# Side-chain replacements in an antibody against a Bradyrhizobium PqqD family protein

The target is a PqqD family protein from Bradyrhizobium: MALTTTVPQLISQQFDSEVVLANYQNGVYYNLDGSAAQIWLGLKANRTVEEIARALADTTGDDPASIAQAVQAFTDSMLAEGLIAEGTADARLETWAPVLSGAFVTPEFQRFDNLRELLLMDPVHDAGEEGWPLREPHDG

The starting antibody Fv, numbered sequentially along each chain: VH: EVQLQQSGPELVKPGASVKISCKASGYDFTKYFMNWVKQSHGKNLEWIGLIRPKKGSARYNQKFKGKATLTVDKSSRTAYMELLSLTSEDSAVYYCARMNYIPTSLDVWGAGTTVTVSS VL: DIQMTQTTSSLSASLGDRVTISCRASQDVEFYLHWYQQKPDGTVNLLIFYAFILQSGVPSRFSGSGSGTDYSLTISNLEQEDIATYFCQQGYYVPVTFGGGTKLEIK

A model of the two together, with the target as the first chain:
């Protein structure tokens, strides 16, 4: 099953280790952090569920079978919620690896019905200078 | 109704400085970045920088570091830009514009402030 | 800095026409590509953000498309009020950069 992170009317934005998904059609947004963010980013990099699960197990040192089950379950929940879709896969990035510190935590997304409040607030990194939405260009 | 009201036109001499203002109304001033944009010869748009009104911190286009200084006054919901050491190349229309945090679009613009540098 | 290129600086079309304005980024901007309309009096309005999404209050005859480095603004059924200069803007990388603009005239 080919999965894509490119979904109509769904804006994705990464803030350091978190991902925000905002649906401008229905006014809902989602926050993904930790393992949830890394799974979504792995799918965006055109990695399979199996590749993502293996990379997470390698990174955390936790039980591979438990991680594989959690990644599949989370992928299913994202598909059911419309955060990913069946379709033409995203472009495969030549390099990708999860960025996690600490033990594997069961992935979940947080759902909010107040997208307008997100747009009117500084929501994701309000505590510090981290999370400026504009990135430095890569200089070779 | 969301509005950004900019101060009036400025005629200034080379070497002087000028401070122009952008007063916000109709929304929570602290929840959007305020940006400044230069338009030269009625055509070219250049991003000068933005300021985060909640914290007063600013981020500048490298080209305008040392030329422009961005500040805010939260109590009056007003953003300011000061331009230093003016030359004829600083003659332009300057816009303020608020930026959505996601996805960084400029959804409301001021009417512009014309700055003319002449001897 | 990310270069934003609008190769057509000026465009003439008839009322009712369908026109397409192109914008090319020097690097992938991940759909952080926004379109603005500047009226002859200097008024600037956001039309399209995130490549595809129509700003509230903007007529549905405006639409956006593209990905990666190549993006387009399409105006169907051109109207007199559409006389303006159209700018693209990338909002992914600092500094924010704009295209050179495409001036649309009705012949």
């Amino acid at each position: 099953m080919a999965l894509t992170t490119t979904v109509p009317q769904l804006i994705s934005q990464q803030f350091d280790s978190e991902v925000v998904l905002a649906n401008y059609q229905n006014g809902v947004y989602y926050n993904l952090d930790g393992s949830a963010a890394q799974i979504w980013l792995g799918l965006k990099a055109n990695r399979t569920v199996e590749e993502i699960a293996r990379a997470l197990a390698d990174t955390t040192g936790d039980d591979p079978a438990s991680i594989a089950q959690a990644v599949q379950a989370f992928t299913d929940s994202m598909l059911a919620e419309g955060l990913i879709a069946e379709g033409t896969a995203d472009a495969r990035l030549e390099t990708w690896a999860p960025v996690l510190s600490g033990a594997f935590v069961t992935p979940e997304f947080q759902r909010f019905d107040n997208l307008r409040e997100l747009l009117l607030m500084d929501p994701v990194h309000d505590a510090g200078e981290e999370g400026w939405p504009l990135r430095e260009p890569h200089d070779g | 109704e969301v509005q950004l009201q900019q101060s009036g036109p400025e005629l200034v001499k080379p070497g002087a400085s000028v401070k122009i203002s952008c007063k916000a109304s109709g929304y929570d001033f602290t929840k959007y970045f305020m940006n400044w944009v230069k338009q030269s010869h009625g055509k070219n748009l250049e991003w000068i920088g933005l300021i985060r009104p909640k914290k007063g911190s600013a981020r500048y286009n490298q080209k305008f570091k040392g030329k422009a200084t961005l500040t805010v006054d939260k109590s009056s919901r007003t953003a300011y830009m000061e331009l230093l050491s003016l030359t004829s190349e600083d003659s332009a229309v300057y816009y303020c514009a608020r930026m959505n945090y996601i996805p960084t679009s400029l959804d409301v613009w001021g009417a512009g402030t014309t700055v003319t540098v002449s001897s | 800095d990310i270069q934003m290129t609008q190769t057509t600086s000026s465009l003439s079309a008839s009322l009712g026409d369908r026109v397409t304005i192109s914008c090319r980024a020097s690097q992938d901007v991940e759909f952080y590509l926004h379109w603005y309309q500047q009226k002859p009096d200097g008024t600037v309005n956001l039309l399209i953000f995130y490549a595809f999404i129509l700003q509230s209050g903007v007529p549905s005859r405006f639409s956006g498309s593209g990905s990666g480095t190549d993006y387009s603004l399409t105006i169907s059924n051109l109207e007199q009020e559409d006389i303006a200069t159209y700018f693209c803007q990338q909002g992914y990388y600092v500094p924010v950069t704009f295209g050179g603009g495409t001036k649309l005239e009705i012949k």

Nothing here is measured: every structure and every effect on binding comes from a prediction model.

1. Light-chain Tyr50→Phe removes a hydroxyl from CDR-L2. Tyr50 has no assignable contacts, because the starting design, the current lead, has no reliable pose on the target. From what the model says, the replacement likely diminishes binding. The variant's pose is also uncertain, so contacts offer no explanation.

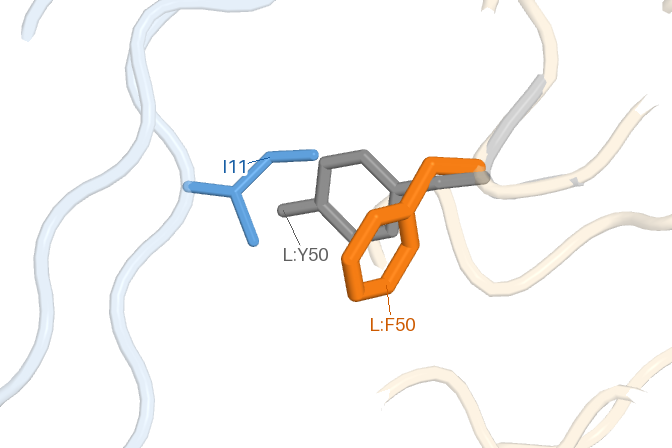
Light-chain Tyr50→Phe near target Ile11, with the old binder overlaid on the new pose; in close-ups the old side chain is gray, the new one orange and target residues blue. Here and below, any dashes link polar atoms that lie close in one sampled model; a bond that most other predictions lack is treated as absent in the text.

2. Heavy-chain Ser57→Gln in CDR-H2 accompanies light-chain Phe49→Tyr in the framework and Tyr92→Trp in CDR-L3, enlarging three residues with no known partners. The variant is annotated as affinity-lowering in the prediction. No dependable pose emerges, and the three effects cannot be separated.

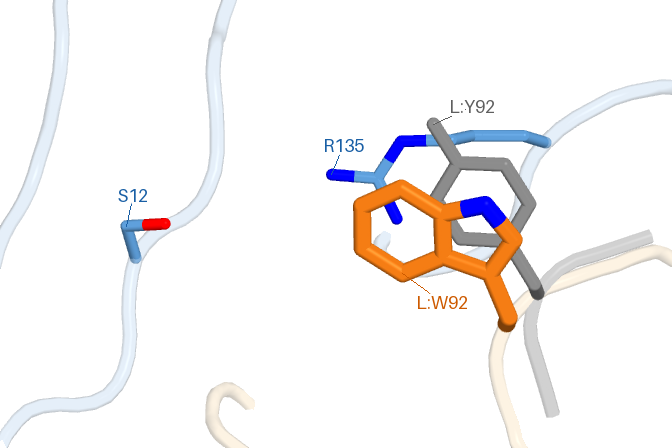
Light-chain Tyr92→Trp with target Ser12 and Arg135.

3. Light-chain Tyr32→Lys trades a CDR-L1 aromatic ring, its contacts unknown, for a flexible, positively charged side chain. The way I read the prediction, this is a loss for binding. The antibody's placement stays unresolved, leaving the cause open.

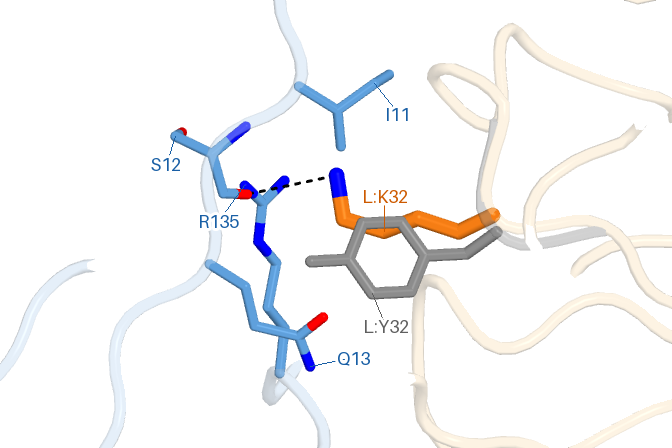
Light-chain Tyr32→Lys with target Ile11, Ser12, Gln13 and Arg135, the old binder overlaid on the new pose.

4. Heavy-chain Lys31→Asn removes a charge from CDR-H1, while heavy-chain Ile102→Phe adds a ring to CDR-H3. Neither original residue has established contacts. Predicted affinity decreases relative to the current lead, again without a trustworthy interface to interpret.

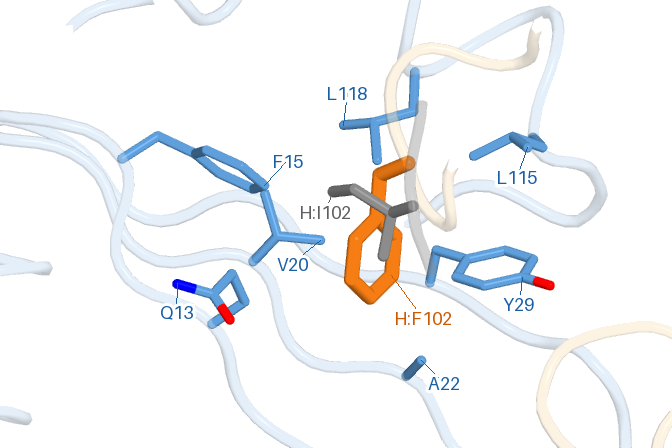
Heavy-chain Ile102→Phe among target residues including Gln13, Phe15, Val20 and Tyr29.

5. Light-chain Tyr50→Leu exchanges the still unplaced CDR-L2 ring for a branched aliphatic group. According to the model, it likely weakens binding. The pose remains uncertain. Both leucine and phenylalanine lack tyrosine's hydroxyl, but no contact shows whether that matters.

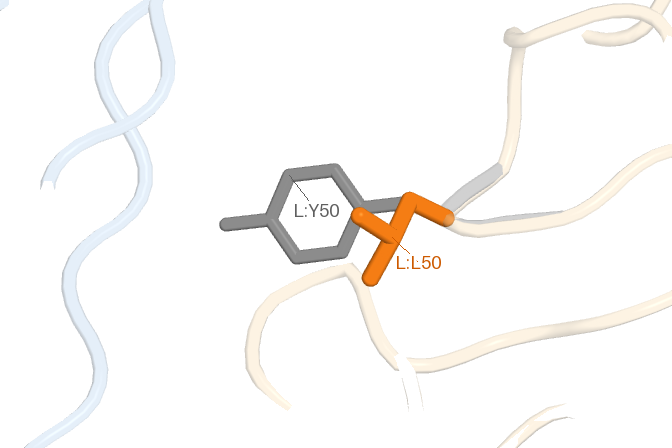
Light-chain Tyr50→Leu, the old binder overlaid on the new pose, with no target residue close enough to draw.

6. Heavy-chain Lys54→Asn and Arg59→Phe remove two positive charges from CDR-H2, neither with an identified partner. The prediction marks this variant as affinity-lowering. It yields no credible complex from which to draw a reason.

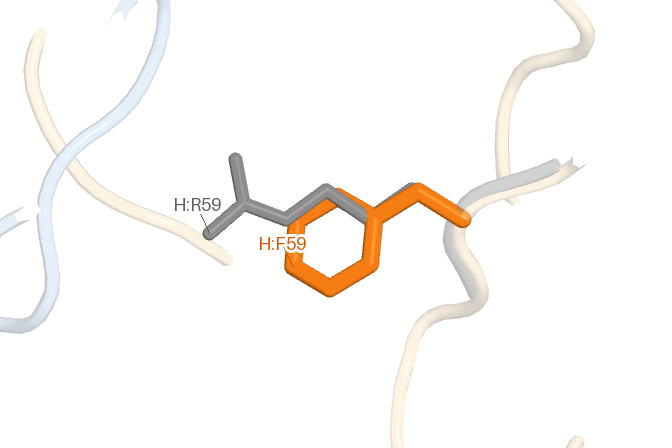
Heavy-chain Arg59→Phe, the old binder overlaid on the new pose, with no target residue within drawing range.

7. Heavy-chain Thr104→Leu makes CDR-H3 more hydrophobic, while light-chain Tyr32→His and Tyr50→Ile replace two tyrosines. The old contacts are undefined. As I see it, the combination is a predicted loss for binding. The model still cannot settle the pose, so no single replacement can be blamed.

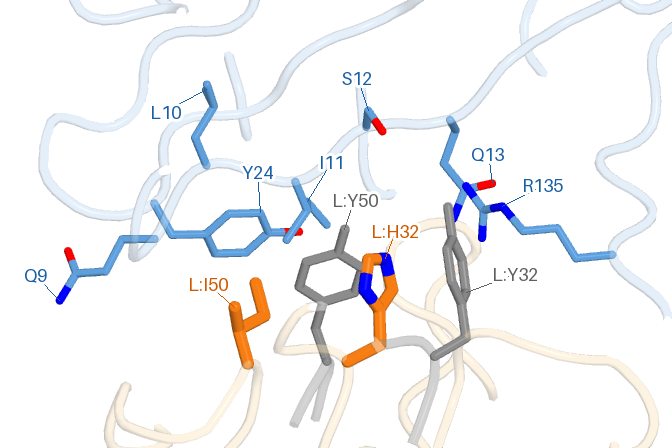
Light-chain Tyr32→His and Tyr50→Ile with target residues including Ile11, Gln13, Tyr24 and Arg135.

8. Heavy-chain Phe33→Asp in CDR-H1 joins light-chain Phe49→Met and Tyr92→Pro, removing three aromatic rings whose partners are unknown. Computed affinity falls relative to the current lead. This variant also lacks a reliable pose to explain the result.

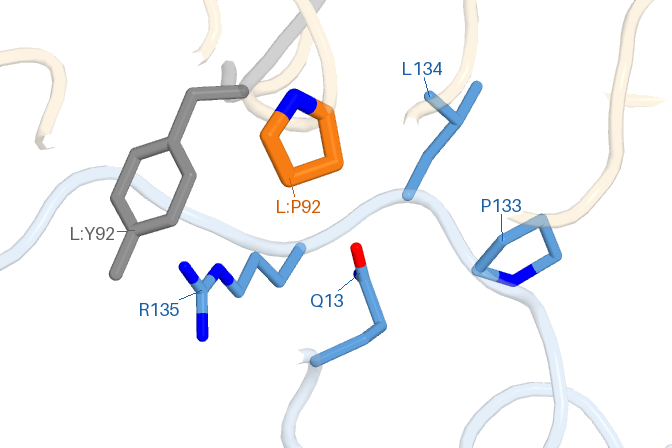
Light-chain Tyr92→Pro with target Gln13, Pro133, Leu134 and Arg135.

9. Heavy-chain Lys31→Leu, Lys55→Met and Pro103→Thr alter all three heavy-chain CDRs, at positions without established contacts. From what the model says, they likely enhance binding greatly, and this variant becomes the current lead. A confident pose appears: heavy-chain Leu31 rests against the target's helical Arg116 and Leu119, Thr103 meets target Ile11 and Tyr24, and Met55 just grazes target Asp126. Leucine plausibly suits a hydrophobic patch beside an arginine better than lysine does, and losing proline may free CDR-H3 to fit. The credit belongs to the three together.

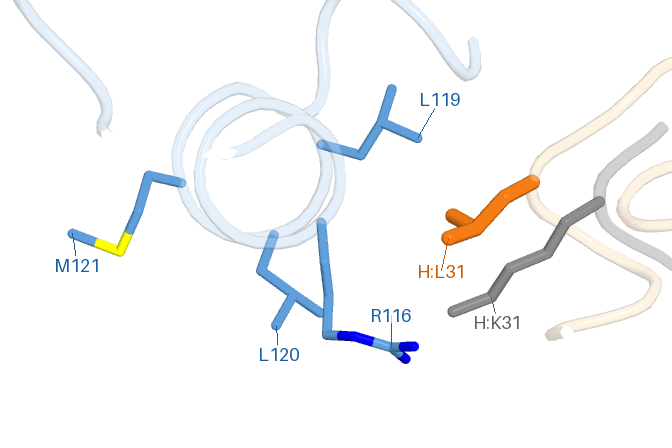
Heavy-chain Lys31→Leu with target Arg116, Leu119, Leu120 and Met121.

10. This variant combines heavy-chain Leu31→Arg, Tyr101→Trp and Ile102→Leu. In the current lead, Leu31 touches target Arg116 and Leu119, and Tyr101 in CDR-H3 lies against target Phe15, Leu115 and Leu119. Ile102 contacts target Val20 and Tyr29 and makes a backbone hydrogen bond to target Gln13. The variant is annotated as lowering predicted affinity and is dropped. Arg31 now meets target Asp122, Trp101 meets target Phe15 and Pro123, and Leu102 touches target Ile11, Gln13 and Leu119 without the hydrogen bond. Losing that bond and rearranging the hydrophobic packing may both contribute.

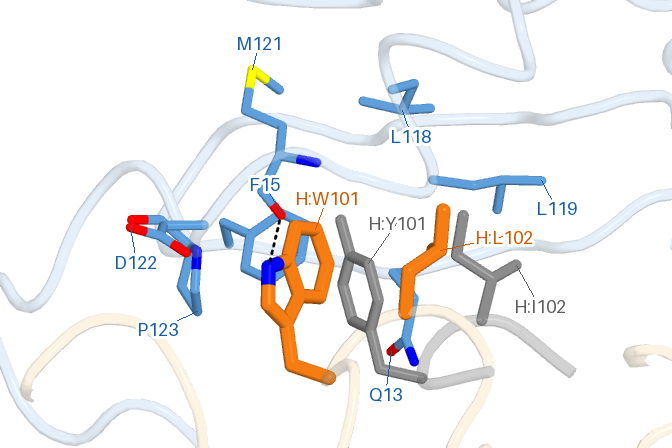
Heavy-chain Tyr101→Trp and Ile102→Leu with target residues including Gln13, Phe15, Leu119 and Pro123.

11. Light-chain Phe52→Thr shrinks a CDR-L2 residue that only brushes target Gln9. The way I read the model, this is a gain for binding, and the variant becomes the current lead. Thr52 is just as marginal a contact, but heavy-chain Ile102 gains packing against target Phe15 and Leu119. The benefit may therefore be indirect, through a small shift in how the antibody sits.

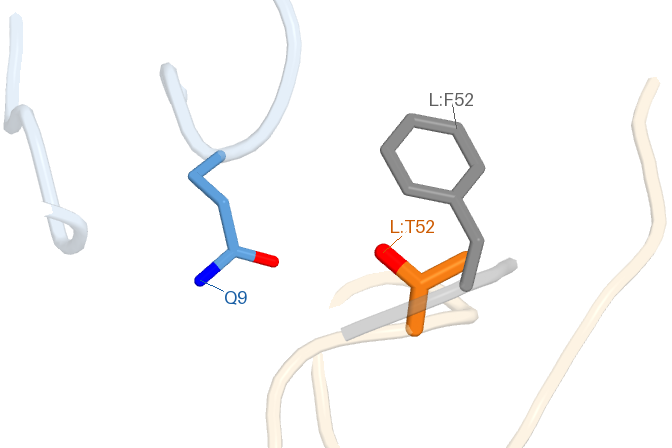
Light-chain Phe52→Thr beside target Gln9.

12. Light-chain Tyr93→Trp enlarges a CDR-L3 ring that lies along the target's Arg135, Glu136 and Pro137 loop. Predicted affinity drops sharply relative to the current lead, so tyrosine stays. The model can no longer place the antibody with confidence. The broader indole may not fit against this loop, though the uncertain pose cannot confirm that.

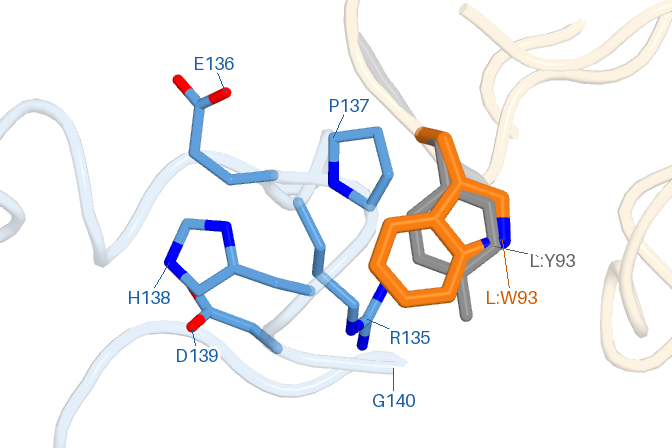
Light-chain Tyr93→Trp with the target stretch from Arg135 to Gly140, the variant overlaid on the earlier pose.

13. Heavy-chain Tyr101→Trp, this time alone, replaces the ring now nestled against target Phe15, Leu119 and Val124. The model says it likely diminishes binding severely, and it is not kept. The defined pose disappears. This hydrophobic site apparently suits tyrosine's shape better, which may also account for part of the loss in variant 10.

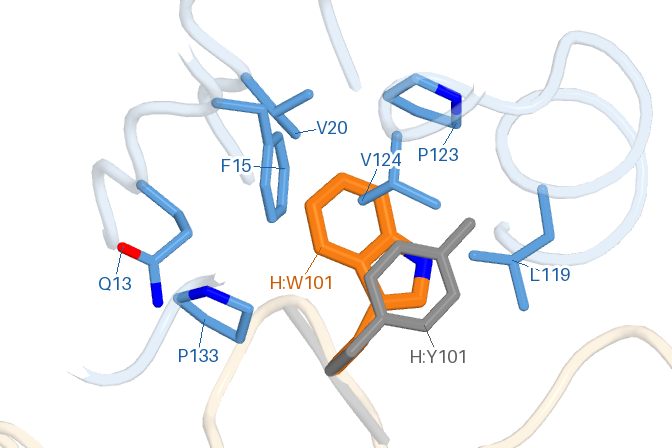
Heavy-chain Tyr101→Trp with target residues including Phe15, Leu119 and Val124, the variant overlaid on the earlier pose.

14. Heavy-chain Tyr101→Gly removes that same ring from target Phe15, Leu119 and Val124, while light-chain Gly91→Asn adds a side chain where CDR-L3 skims target Leu134. The prediction labels the variant strongly affinity-lowering, and the current lead stands. No reliable pose survives. Glycine probably leaves the hydrophobic site empty, but asparagine could also crowd the interface.

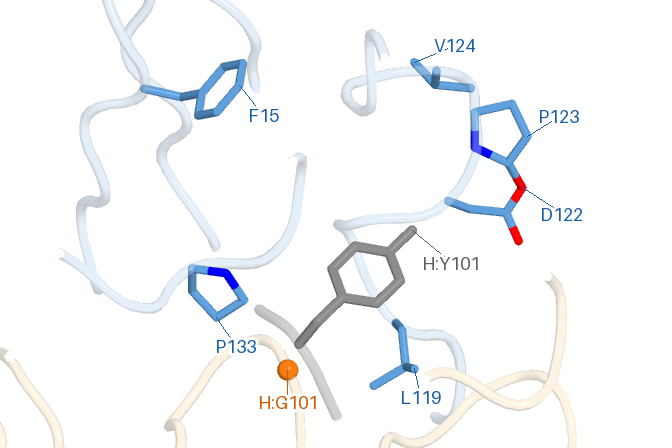
Heavy-chain Tyr101→Gly with target residues including Phe15, Leu119, Val124 and Pro133.

15. Heavy-chain Ile102→Phe replaces a residue that touches target Phe15, Val20, Leu118 and Leu119 and hydrogen-bonds through its backbone to target Gln13. As I see it, this is a large predicted loss for binding, so isoleucine stays. Phe102 keeps the bond and reaches target Ile11, Gln13, Phe15, Val20, Ala22, Tyr29 and Leu115. Elsewhere, however, heavy-chain Arg52 loses its salt bridge to target Asp122 and its packing on Val124, and heavy-chain Leu50 leaves target Trp132. The ring seems to win local contacts by displacing the rest of the antibody.

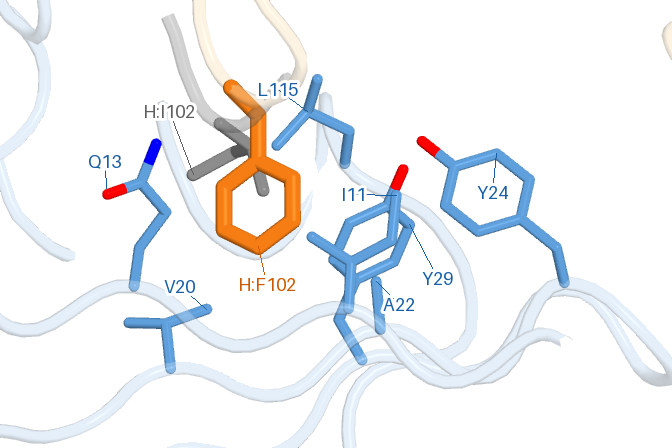
Heavy-chain Ile102→Phe with target residues including Ile11, Gln13, Val20, Ala22 and Tyr29.

16. Heavy-chain Asp28→Glu and Ser57→Leu accompany light-chain Val96→Pro. Asp28 in CDR-H1 forms a salt bridge with target Arg116, Ser57 grazes target Trp132, and Val96 in CDR-L3 rests on target Leu134. Predicted affinity roughly matches the current lead, which is retained. Glu28 keeps the salt bridge and Pro96 the leucine contact, while Leu57 packs against Trp132 and heavy-chain Tyr101 gains target Pro133. Preserving charge and nonpolar character probably explains the tolerance, though opposing effects could be canceling.

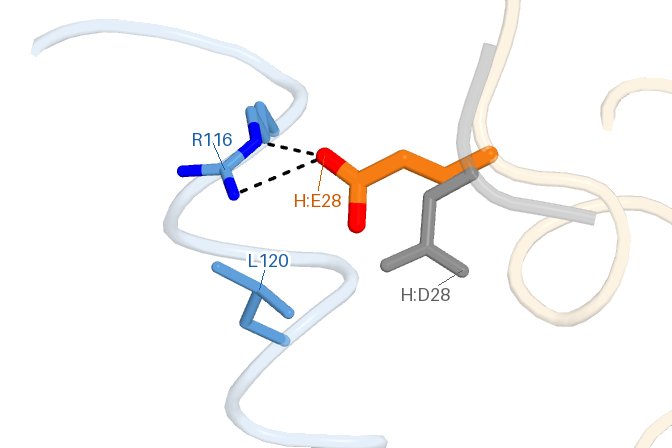
Heavy-chain Asp28→Glu with target Arg116 and Leu120.

17. Heavy-chain Ser57→Asn is paired with light-chain Tyr32→Phe. Ser57 lightly touches target Trp132, while Tyr32 packs against target Gln13 and hydrogen-bonds to both it and the backbone of target Ser12. From what the model says, the pair likely enhances binding, and both are kept. Phe32 retains the packing but neither hydrogen bond, Asn57 only skims target Gly128, and heavy-chain Arg52 loses contact with target Val124. These contacts do not explain the gain, and neither replacement can be credited alone.

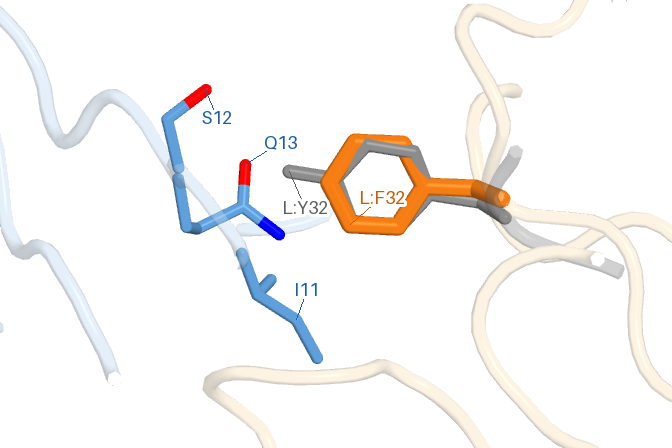
Light-chain Tyr32→Phe with target Ile11, Ser12 and Gln13.

Variant 17 is the best design overall, with a confident modelled interface and far better predicted binding than the start. It carries heavy-chain Lys31→Leu, Lys55→Met, Ser57→Asn and Pro103→Thr, plus light-chain Tyr32→Phe and Phe52→Thr.

Its sequence: VH: EVQLQQSGPELVKPGASVKISCKASGYDFTLYFMNWVKQSHGKNLEWIGLIRPKMGNARYNQKFKGKATLTVDKSSRTAYMELLSLTSEDSAVYYCARMNYITTSLDVWGAGTTVTVSS VL: DIQMTQTTSSLSASLGDRVTISCRASQDVEFFLHWYQQKPDGTVNLLIFYATILQSGVPSRFSGSGSGTDYSLTISNLEQEDIATYFCQQGYYVPVTFGGGTKLEIK

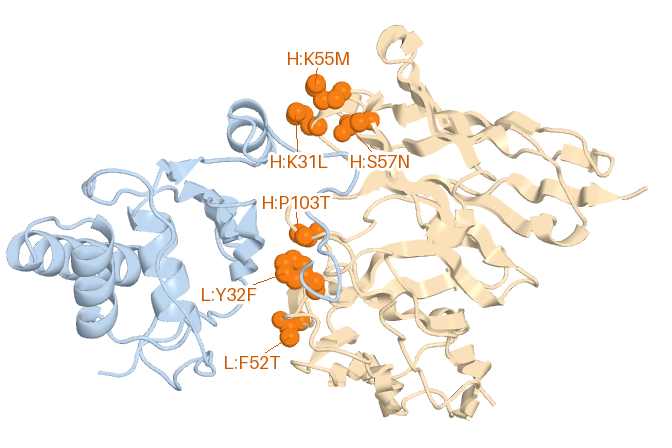
The whole final complex, target pale blue and binder pale orange, with side chains that differ from the start as orange spheres.

For this target, the predictions favor closely fitted hydrophobic residues in heavy-chain CDR-H3: Tyr101 against target Phe15, Leu119 and Val124, and Ile102 against target Phe15 and Val20, its backbone bonded to Gln13. The favored design also sets heavy-chain Leu31 on the target's Leu119 helix and covers target Ile11 and Tyr24 with heavy-chain Thr103 and light-chain Phe49 and Ile53.

The target's loop from Pro133 to Pro137 provides another anchor. Light-chain Tyr93 lies along it, light-chain Tyr92 and Val94 make backbone hydrogen bonds with target Arg135, and heavy-chain Trp47 and light-chain Val96 give target Leu134 nonpolar partners. Complementary charges complete the modelled interface: heavy-chain Asp28 (or glutamate) for target Arg116, heavy-chain Arg52 and Lys54 for target Asp122, heavy-chain Arg59 for target Glu136, and light-chain Glu30 for target Lys44.

The predictions prefer threonine to phenylalanine at peripheral light-chain position 52, and they disfavor larger rings at heavy-chain 101 and 102 and light-chain 93. Less certainly, since these come only in combinations, they argue against glycine at heavy-chain 101 and a positive charge at heavy-chain 31. They favor side chains that fit their own site while leaving the surrounding contacts in place.